# Fitting a minibinder to a bacterial VapC toxin

A glutamate stood on one of this toxin's helices, right beside a patch of leucine and alanine, offering a binder both charge and a greasy surface in one place. The target was a bacterial VapC family toxin from a type II toxin-antitoxin system, and the binder was an 87-residue helical miniprotein.

Target sequence: MMILIDSNIIIYAASGKFPALVEWMAEQNLAVSAISVLEVLGYHKLHISEKKELENLFAQITVLYPGAEVFRLAIKLRQERRISIGDALIAATALNETIALATHNTVDFSWINGLEIIDPLKHEAH

Starting binder: DAAEEFLEALLRFAREVGSPIARFLARKAKSAYKRNRSSSSSSDDISDDDRDELKDLLRNAFKLLLKKLKNKDDREELEDLYDRFFD

A model of the two together, with the target as the first chain:
């Protein structure tokens, strides 16, 4: 079963400080939104070695590009409640694919009907 | 040296088992190792944070790979390299 991760999950895994998170991730069939790829690889302070590491990771997991239906869903979400364009597209991608969204920022997404949310960090110490 | 052998083994085994996460952690650890080597040779130019990051990444990749490696000889090789690096 495929699970969509947000960009913060990648950042936490990269830190090395969350061993339970990376163990969980290694057991899943992971997907990432192309919006999250843009957020991460497009960061102007990203070091070249970090960019190459992330490009290699993204080449090995499913990258989901938003189509017209994902945009229609994201428009509806933004009409219902204040939500960033990126978060709306990520949530709409998970809804369109009928897959769970893995995020530590569950409050930002919990209002979205039909969206299954997993917090893979909820049991990490500190 | 022991660090290079361990890093190369982590990367090789991550490719063999097909673990994107283990491979990512190992590559990130390799980048951290190279940053430390690009300064002077024997000086303690490494910050405590950089050294801890390297160790954390290596431990995480090691644990993931031990769970996925089926070949006993491969697991023993990786354990020996881990022990040499951390001992």
């Amino acid at each position: 079963m495929m699970i969509l991760i947000d960009s913060n999950i990648i950042i936490y895994a990269a830190s090395g400080k969350f061993p339970a998170l990376v163990e969980w991730m290694a057991e899943q069939n992971l997907a990432v939104s192309a919006i999250s790829v843009l957020e991460v690889l497009g960061y102007h302070k990203l070091h070249i070695s970090e960019k190459k590491e992330l490009e290699n990771l993204f080449a090995q997991i499913t990258v989901l590009y938003p189509g017209a239906e994902v945009f229609r869903l994201a428009i509806k979400l933004r009409q219902e409640r204040r939500i960033s364009i990126g978060d709306a597209l990520i949530a709409a991608t998970a809804l369109n694919e009928t897959i769970a969204l893995a995020t530590h920022n569950t409050v930002d997404f919990s209002w979205i009907n039909g969206l299954e949310i997993i917090d893979p960090l909820k049991h990490e110490a500190h | 040296d022991a660090a290079e052998e361990f890093l190369e083994a982590l990367l090789r085994f991550a490719r063999e088992v097909g673990s994107p996460i283990a491979r990512f952690l190992a590559r990130k650890a390799k980048s951290a190792y190279k940053r430390n080597r690009s300064s002077s040779s024997s000086s303690d130019d490494i910050s405590d944070d950089d050294r801890d990051e390297l160790k954390d990444l290596l431990r995480n990749a090691f644990k993931l790979l031990l769970k996925k490696l089926k070949n006993k000889d491969d697991r023993e090789e990786l354990e020996d390299l881990y022990d040499r690096f951390f001992d």

Every structure and outcome here was computed by a model, and none was measured in the lab. Each candidate carried substitutions in the binder and was compared with the reference, the best design up to that point.

## The second helix and the glutamate

The first candidate changed Phe24 to Met, and predicted affinity fell sharply. The ring had rested against the target's Ala14, Leu54, Leu57 and that glutamate, Glu53. With methionine, the model could not place the binder reliably, suggesting that a flexible chain was a poor stand-in for a broad, rigid ring.

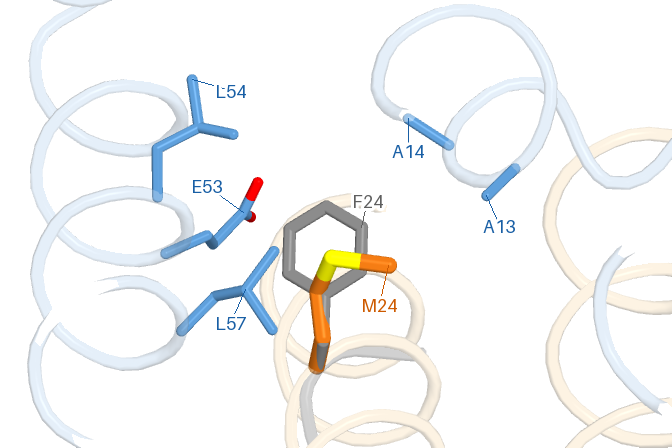
Phe24 to Met, overlaid on the reference pose near target Ala14, Glu53, Leu54 and Leu57, with the old side chain gray, the new one orange and target residues blue. These views use one predicted model apiece and draw its polar contacts as dashes; the text goes by what most predictions agree on, which may be fewer bonds.

Ile21 to Leu, Phe24 to Val, Arg27 to Gln and Lys67 to Ile together scored far below the reference. Besides the ring's contacts, Ile21 had touched target Met25 and Leu30, Arg27 had leaned on target Asn56, and Lys67 had paired with target Glu23. No dependable pose emerged, and no single substitution could be blamed.

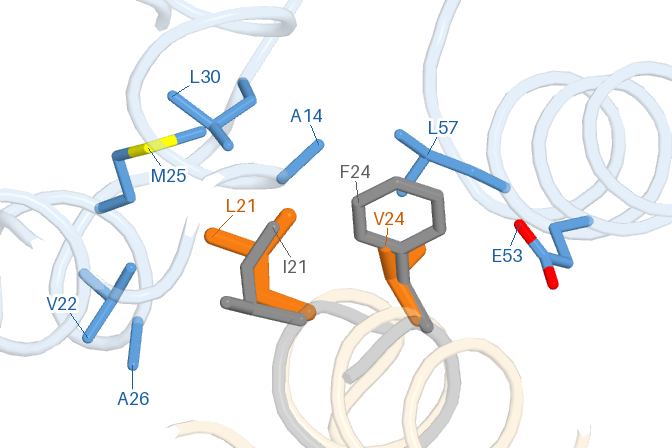
Ile21 to Leu and Phe24 to Val, overlaid on the reference pose near target Met25, Leu30, Glu53 and Leu57.

Lys28 to Pro was expected to hurt badly. The lysine had touched target Ala14 and formed salt bridges with target Glu50 and Glu53. Proline lacks a backbone hydrogen-bond donor, so the uncertain pose that followed may reflect a disturbed helix.

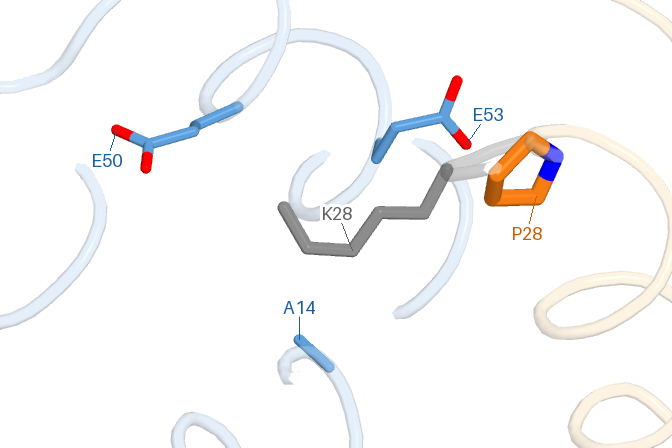
Lys28 to Pro beside target Ala14, Glu50 and Glu53.

Combining Lys28 to Met, Ser31 to Asp, Leu57 to Glu and Lys67 to Pro gave a much poorer predicted binder, with no settled placement. Ser31 had hydrogen-bonded to target Glu53, which an aspartate would probably repel. The binder's Leu57 had only grazed the target, while the proline landed within the third helix.

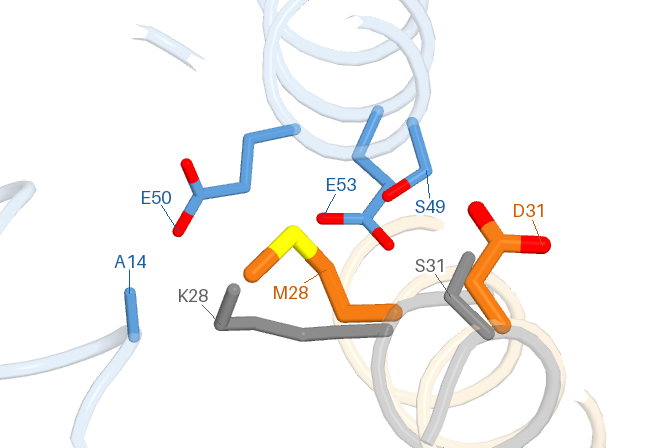
Lys28 to Met and Ser31 to Asp, overlaid on the reference pose near target Glu50 and Glu53.

With Arg27 to Gln, Lys28 to Asn, Ser31 to Leu and Leu64 to Val, the binder was far less likely to bind, by the model. This removed positive charge and a hydroxyl near target Glu53, and shortened the side chain lying on target Glu23 and Ala26. The new contacts could not be trusted.

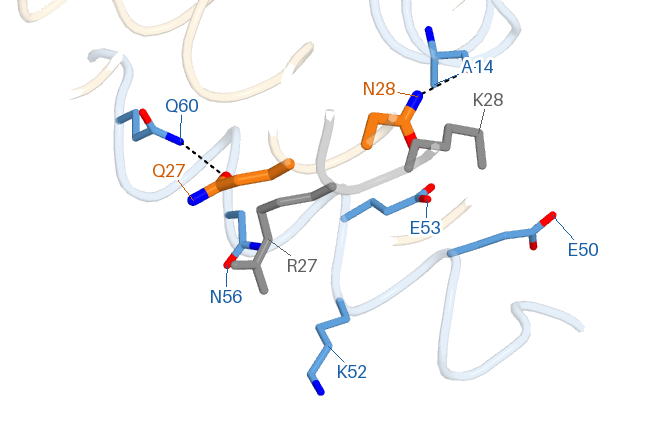
Lys28 to Asn and Arg27 to Gln near target Glu50, Glu53 and Asn56.

Predicted affinity fell steeply with Ile21 to Phe, Arg23 to His, Phe24 to Ile and Leu25 to Met. Arg23 had hydrogen-bonded to target Gln60, and Leu25 had sat on target Val22. Reshaping so much of the nonpolar face may have spoiled its fit, as no clear pose remained.

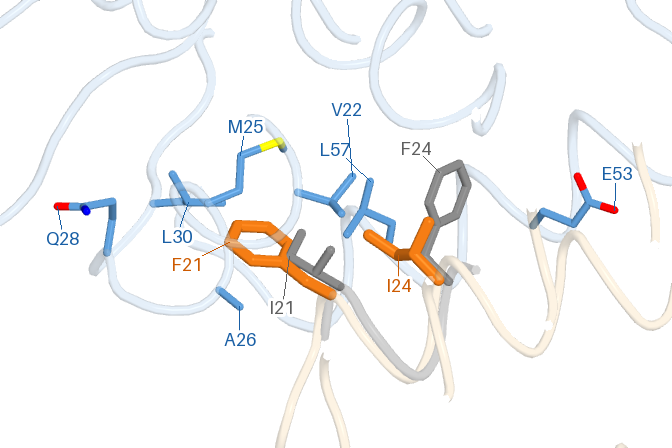
Ile21 to Phe and Phe24 to Ile, overlaid on the reference pose near target Met25, Leu30 and Leu57.

## The third helix and the glycine loop

Arg23 to Asn, Asn60 to Glu, Leu64 to Ile and Lys67 to Glu scored well below the reference, leaving the placement unresolved. Asn60 had hydrogen-bonded to the backbone of target Gly16 while touching target Pro19 and Val22. Glutamate cannot normally donate such a bond, and at position 67 it would face a like charge on target Glu23.

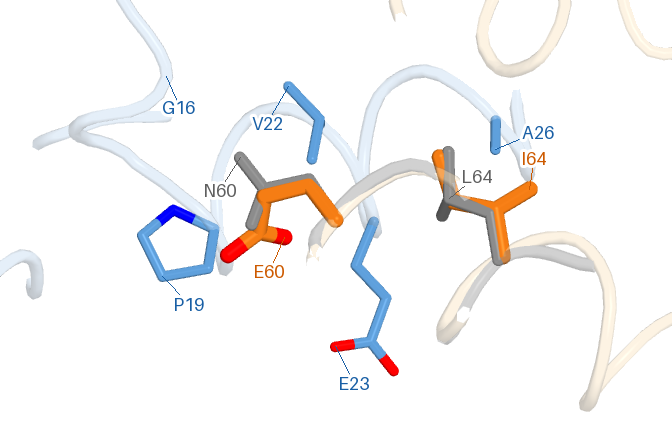
Asn60 to Glu and Leu64 to Ile, overlaid on the reference pose near target Gly16, Pro19, Val22 and Ala26.

Pairing Ser31 to Lys with Asn60 to Ile was also expected to hurt greatly, and yielded no reliable pose. Lysine might in principle have replaced the serine's bond to target Glu53, but isoleucine's side chain could not hydrogen-bond to the target's Gly16 backbone.

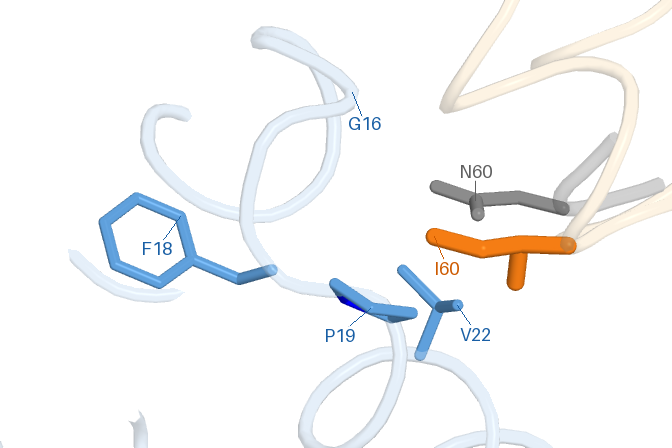
Asn60 to Ile, overlaid on the reference pose near target Gly16, Pro19 and Val22.

Lys67 to Ile alone made a far poorer predicted binder, whose position the model left in doubt. The lysine had lain against target Glu23 in a salt bridge, so this acidic edge apparently preferred a long, positive side chain to a branched, oily one.

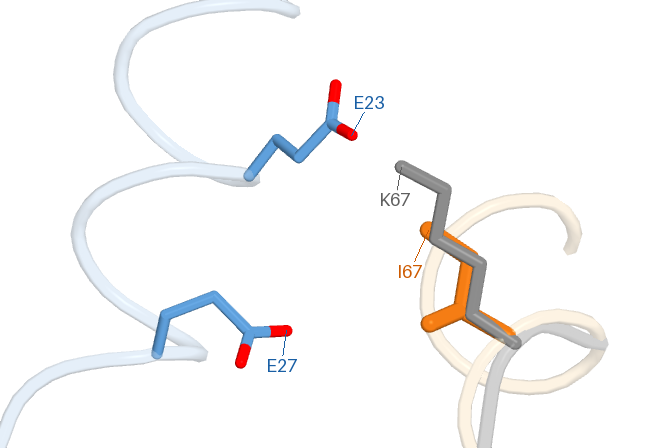
Lys67 to Ile, overlaid on the reference pose near target Glu23 and Glu27.

Pro20 to Met with Leu64 to Arg sent predicted affinity sharply down. Pro20 had nestled against target Gln60 and Ile61, and Leu64 against target Glu23 and Ala26. Both replacements were longer and floppier, but without a credible pose their effects stayed unclear.

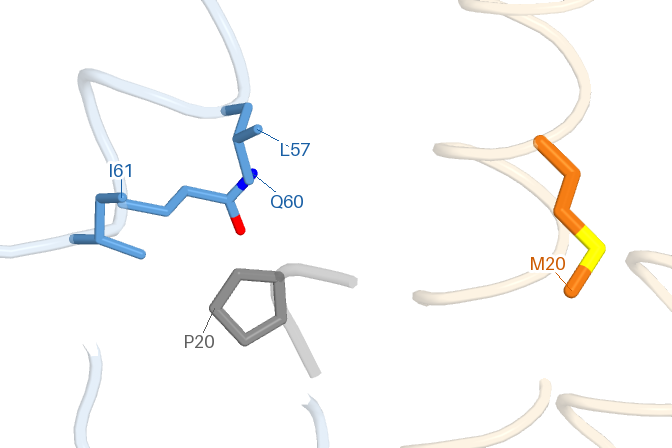
Pro20 to Met, overlaid on the reference pose near target Leu57, Gln60 and Ile61.

Asp56 to Asn scored above the reference and took its place. Both side chains touched target Gly16, and the binder's Leu64 now also reached target Val22. A neutral amide may be easier than a charge to tuck against this loop, though the contacts explained little.

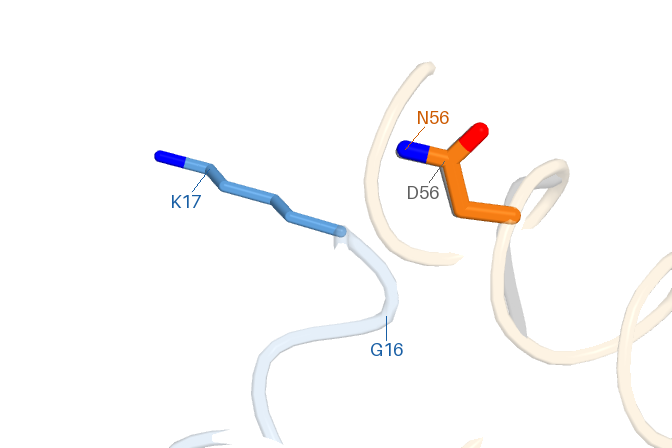
Asp56 to Asn beside target Gly16 and Lys17.

## Around the start of the second helix

Ile21 to Tyr made binding much less likely, by the model. The binder adopted a different pose: instead of touching target Met25 and Leu30, residue 21 met target Asn56 and hydrogen-bonded to target Glu53 and Gln60. The larger, polar ring probably did not suit the original nonpolar niche.

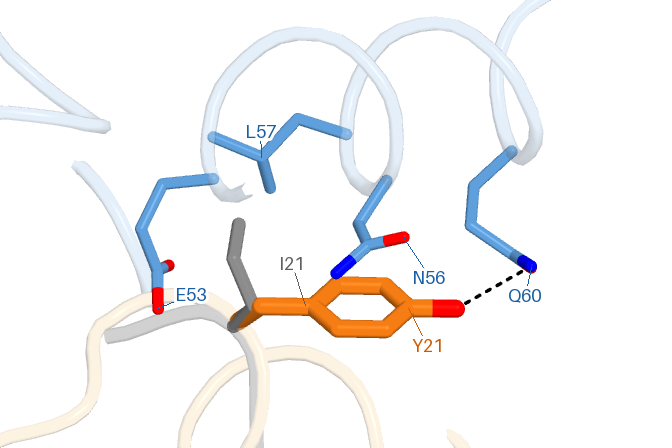
Ile21 to Tyr near target Glu53, Asn56 and Gln60, with the old binder overlaid on the new pose.

Predicted affinity rose with Ser19 to Asn and Arg23 to Asp, and this candidate became the reference. Ser19, in a loop, had made no lasting contact, whereas asparagine hydrogen-bonded to the backbone of target Ala26. Asp23 kept a hydrogen bond to target Gln60 and added one to target Asn56. Ile21 gained target Ala26, while Leu64 lost target Val22. The added polar bonds plausibly helped, but neither substitution was tested alone.

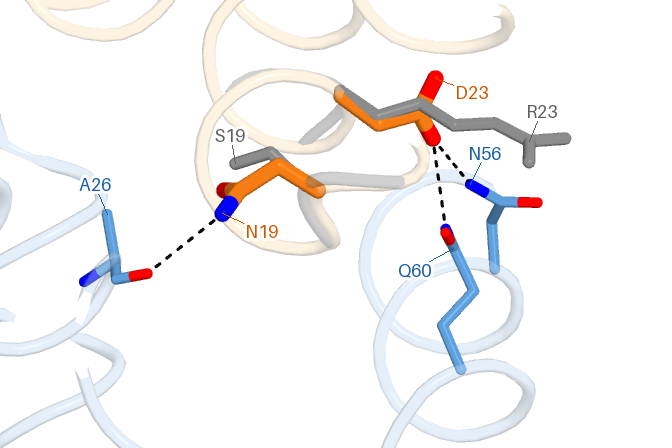
Arg23 to Asp and Ser19 to Asn near target Ala26, Asn56 and Gln60.

## The edges of the interface

Pro20 to Gln, Glu53 to Asn, Lys67 to Tyr and Lys68 to Ile scored far below this reference, with no convincing pose. The binder's own Glu53 had only brushed the target. The loss more likely came from the proline's fit against target Gln60 and Ile61, or from the lysines' salt bridges to target Glu23 and Glu27.

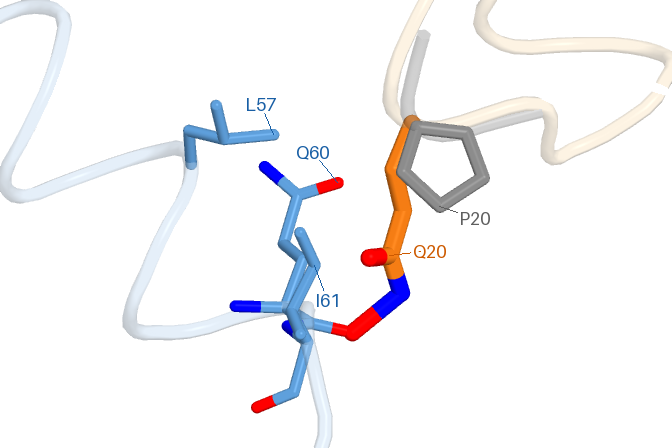
Pro20 to Gln near target Leu57, Gln60 and Ile61.

Asn36 to Val, Leu64 to Ile, Asp80 to Ala and Asp87 to Asn produced a better predicted binder, and all were carried forward. Only residue 64 touched the target steadily, trading target Glu23 for Val22 while keeping Ala26. That more nonpolar setting should suit isoleucine, but shedding negative charge against an acidic site could also have mattered.

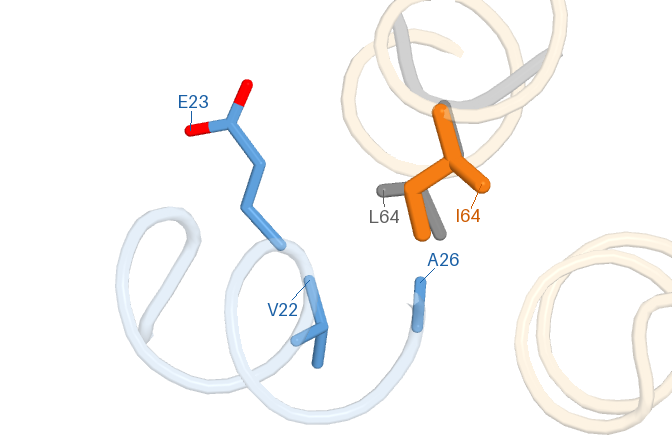
Leu64 to Ile beside target Val22, Glu23 and Ala26.

## The glutamate and the nonpolar patch

Lys28 to Ile scored about level with the reference and was not kept. Isoleucine still touched target Glu53 but lost the salt bridge and the contact with target Ala14, and Ser31's hydrogen bond vanished. Arg27 formed its own salt bridge to target Glu53, which may have compensated.

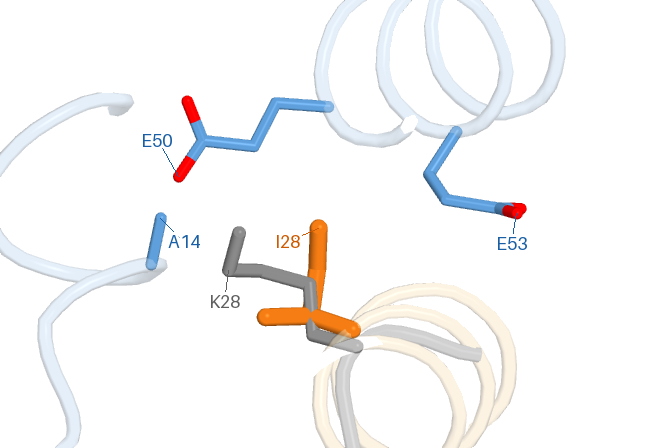
Lys28 to Ile beside target Ala14, Glu50 and Glu53.

Leu25 to Tyr, Ser31 to Ala, Leu57 to Ala and Lys68 to Thr were expected to hurt considerably. Tyrosine stayed on target Val22 and added a hydrogen bond to the backbone of target Ala13. However, Ser31's bond and Lys68's salt bridge disappeared, and the binder's residues 56, 57 and 60 all let go of target Gly16. The binder's Glu53 also came close to the target's Glu53, a likely repulsion.

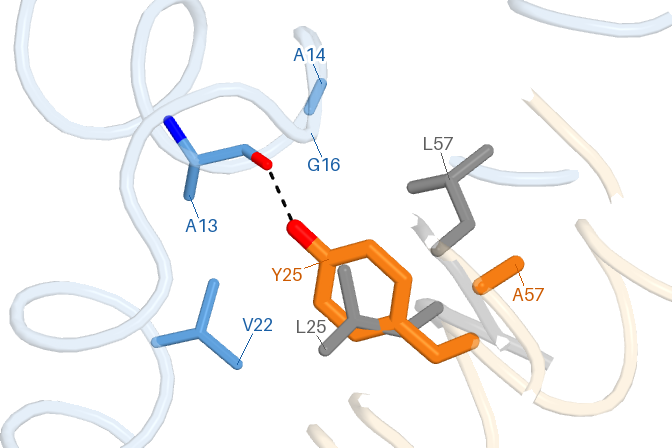
Leu25 to Tyr and Leu57 to Ala near target Ala13, Gly16 and Val22.

Asp23 to Gly, Arg27 to Met, Ser31 to Asn and Ile64 to Thr left the binder far less likely to bind, by the model, and its pose uncertain. Contacts with target Gln60, Asn56, Glu53, Val22 and Ala26 were all at stake, and glycine may also have loosened the helix.

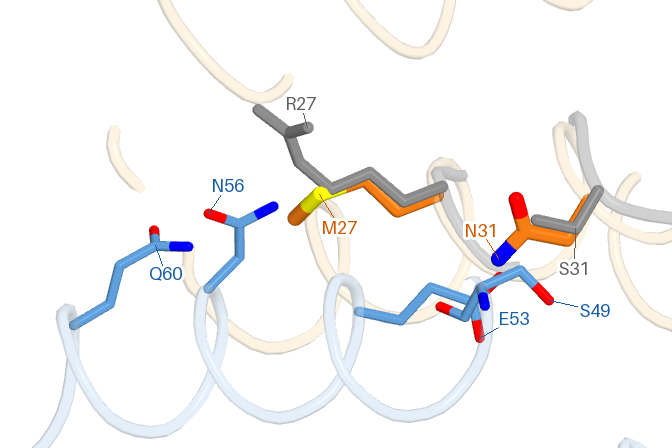
Arg27 to Met and Ser31 to Asn, overlaid on the reference pose near target Glu53 and Asn56.

With Ile21 to Phe, predicted affinity fell a long way. The ring kept target Met25 but traded target Ala26 and Leu30 for Ala13 and Val22, while Lys68 gained a hydrogen bond to the target's Ala26 backbone. As with tyrosine, an aromatic ring seemed the wrong shape here.

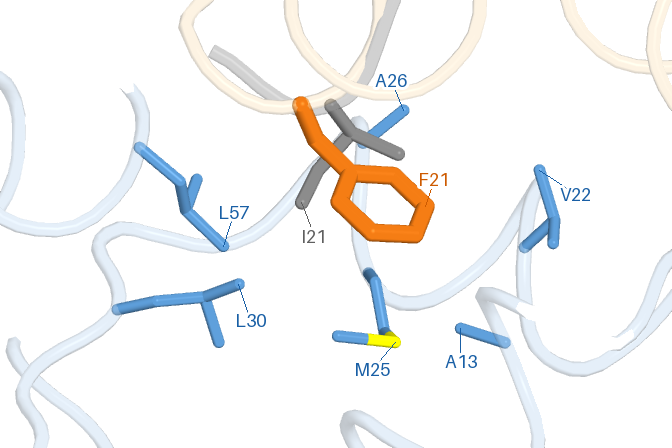
Ile21 to Phe near target Ala13, Val22, Met25, Ala26 and Leu30.

## What the site asked of a binder

The best design carried Ser19 to Asn, Arg23 to Asp, Asn36 to Val, Asp56 to Asn, Leu64 to Ile, Asp80 to Ala and Asp87 to Asn. It scored far above the start, with a confidently modelled interface.

Final binder: DAAEEFLEALLRFAREVGNPIADFLARKAKSAYKRVRSSSSSSDDISDDDRDELKNLLRNAFKILLKKLKNKDDREELEALYDRFFN

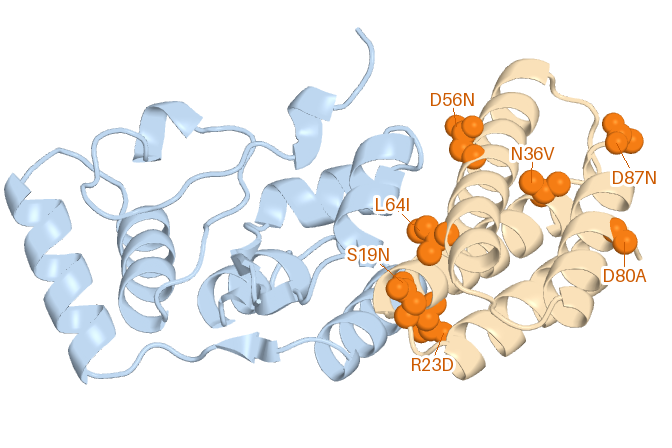
The final complex, with the target pale blue, the binder pale orange and side chains that differ from the start as orange spheres.

The predictions favored a closely fitted nonpolar center: binder Phe24 on the target's Ala14, Leu54 and Leu57, and binder Ile21 against its Met25, Ala26 and Leu30. The binder's Pro20, Leu25 and Ile64 extended that surface, although they were only varied in groups.

Around it, they favored short polar side chains: binder Asn56 and Asn60 at the target's Gly16 loop, Asn19 at its Ala26 backbone, Asp23 at its Gln60 and Ser31 at its Glu53. Binder Lys67 and Lys68 suited the acidic edge at target Glu23 and Glu27, while Lys28 appeared replaceable when Arg27 could reach the target's Glu53.

They disfavored aromatic rings at binder position 21, methionine at 24, proline at 28 and isoleucine at 67, and a new hydrogen bond did not rescue candidates that gave up established contacts to make it.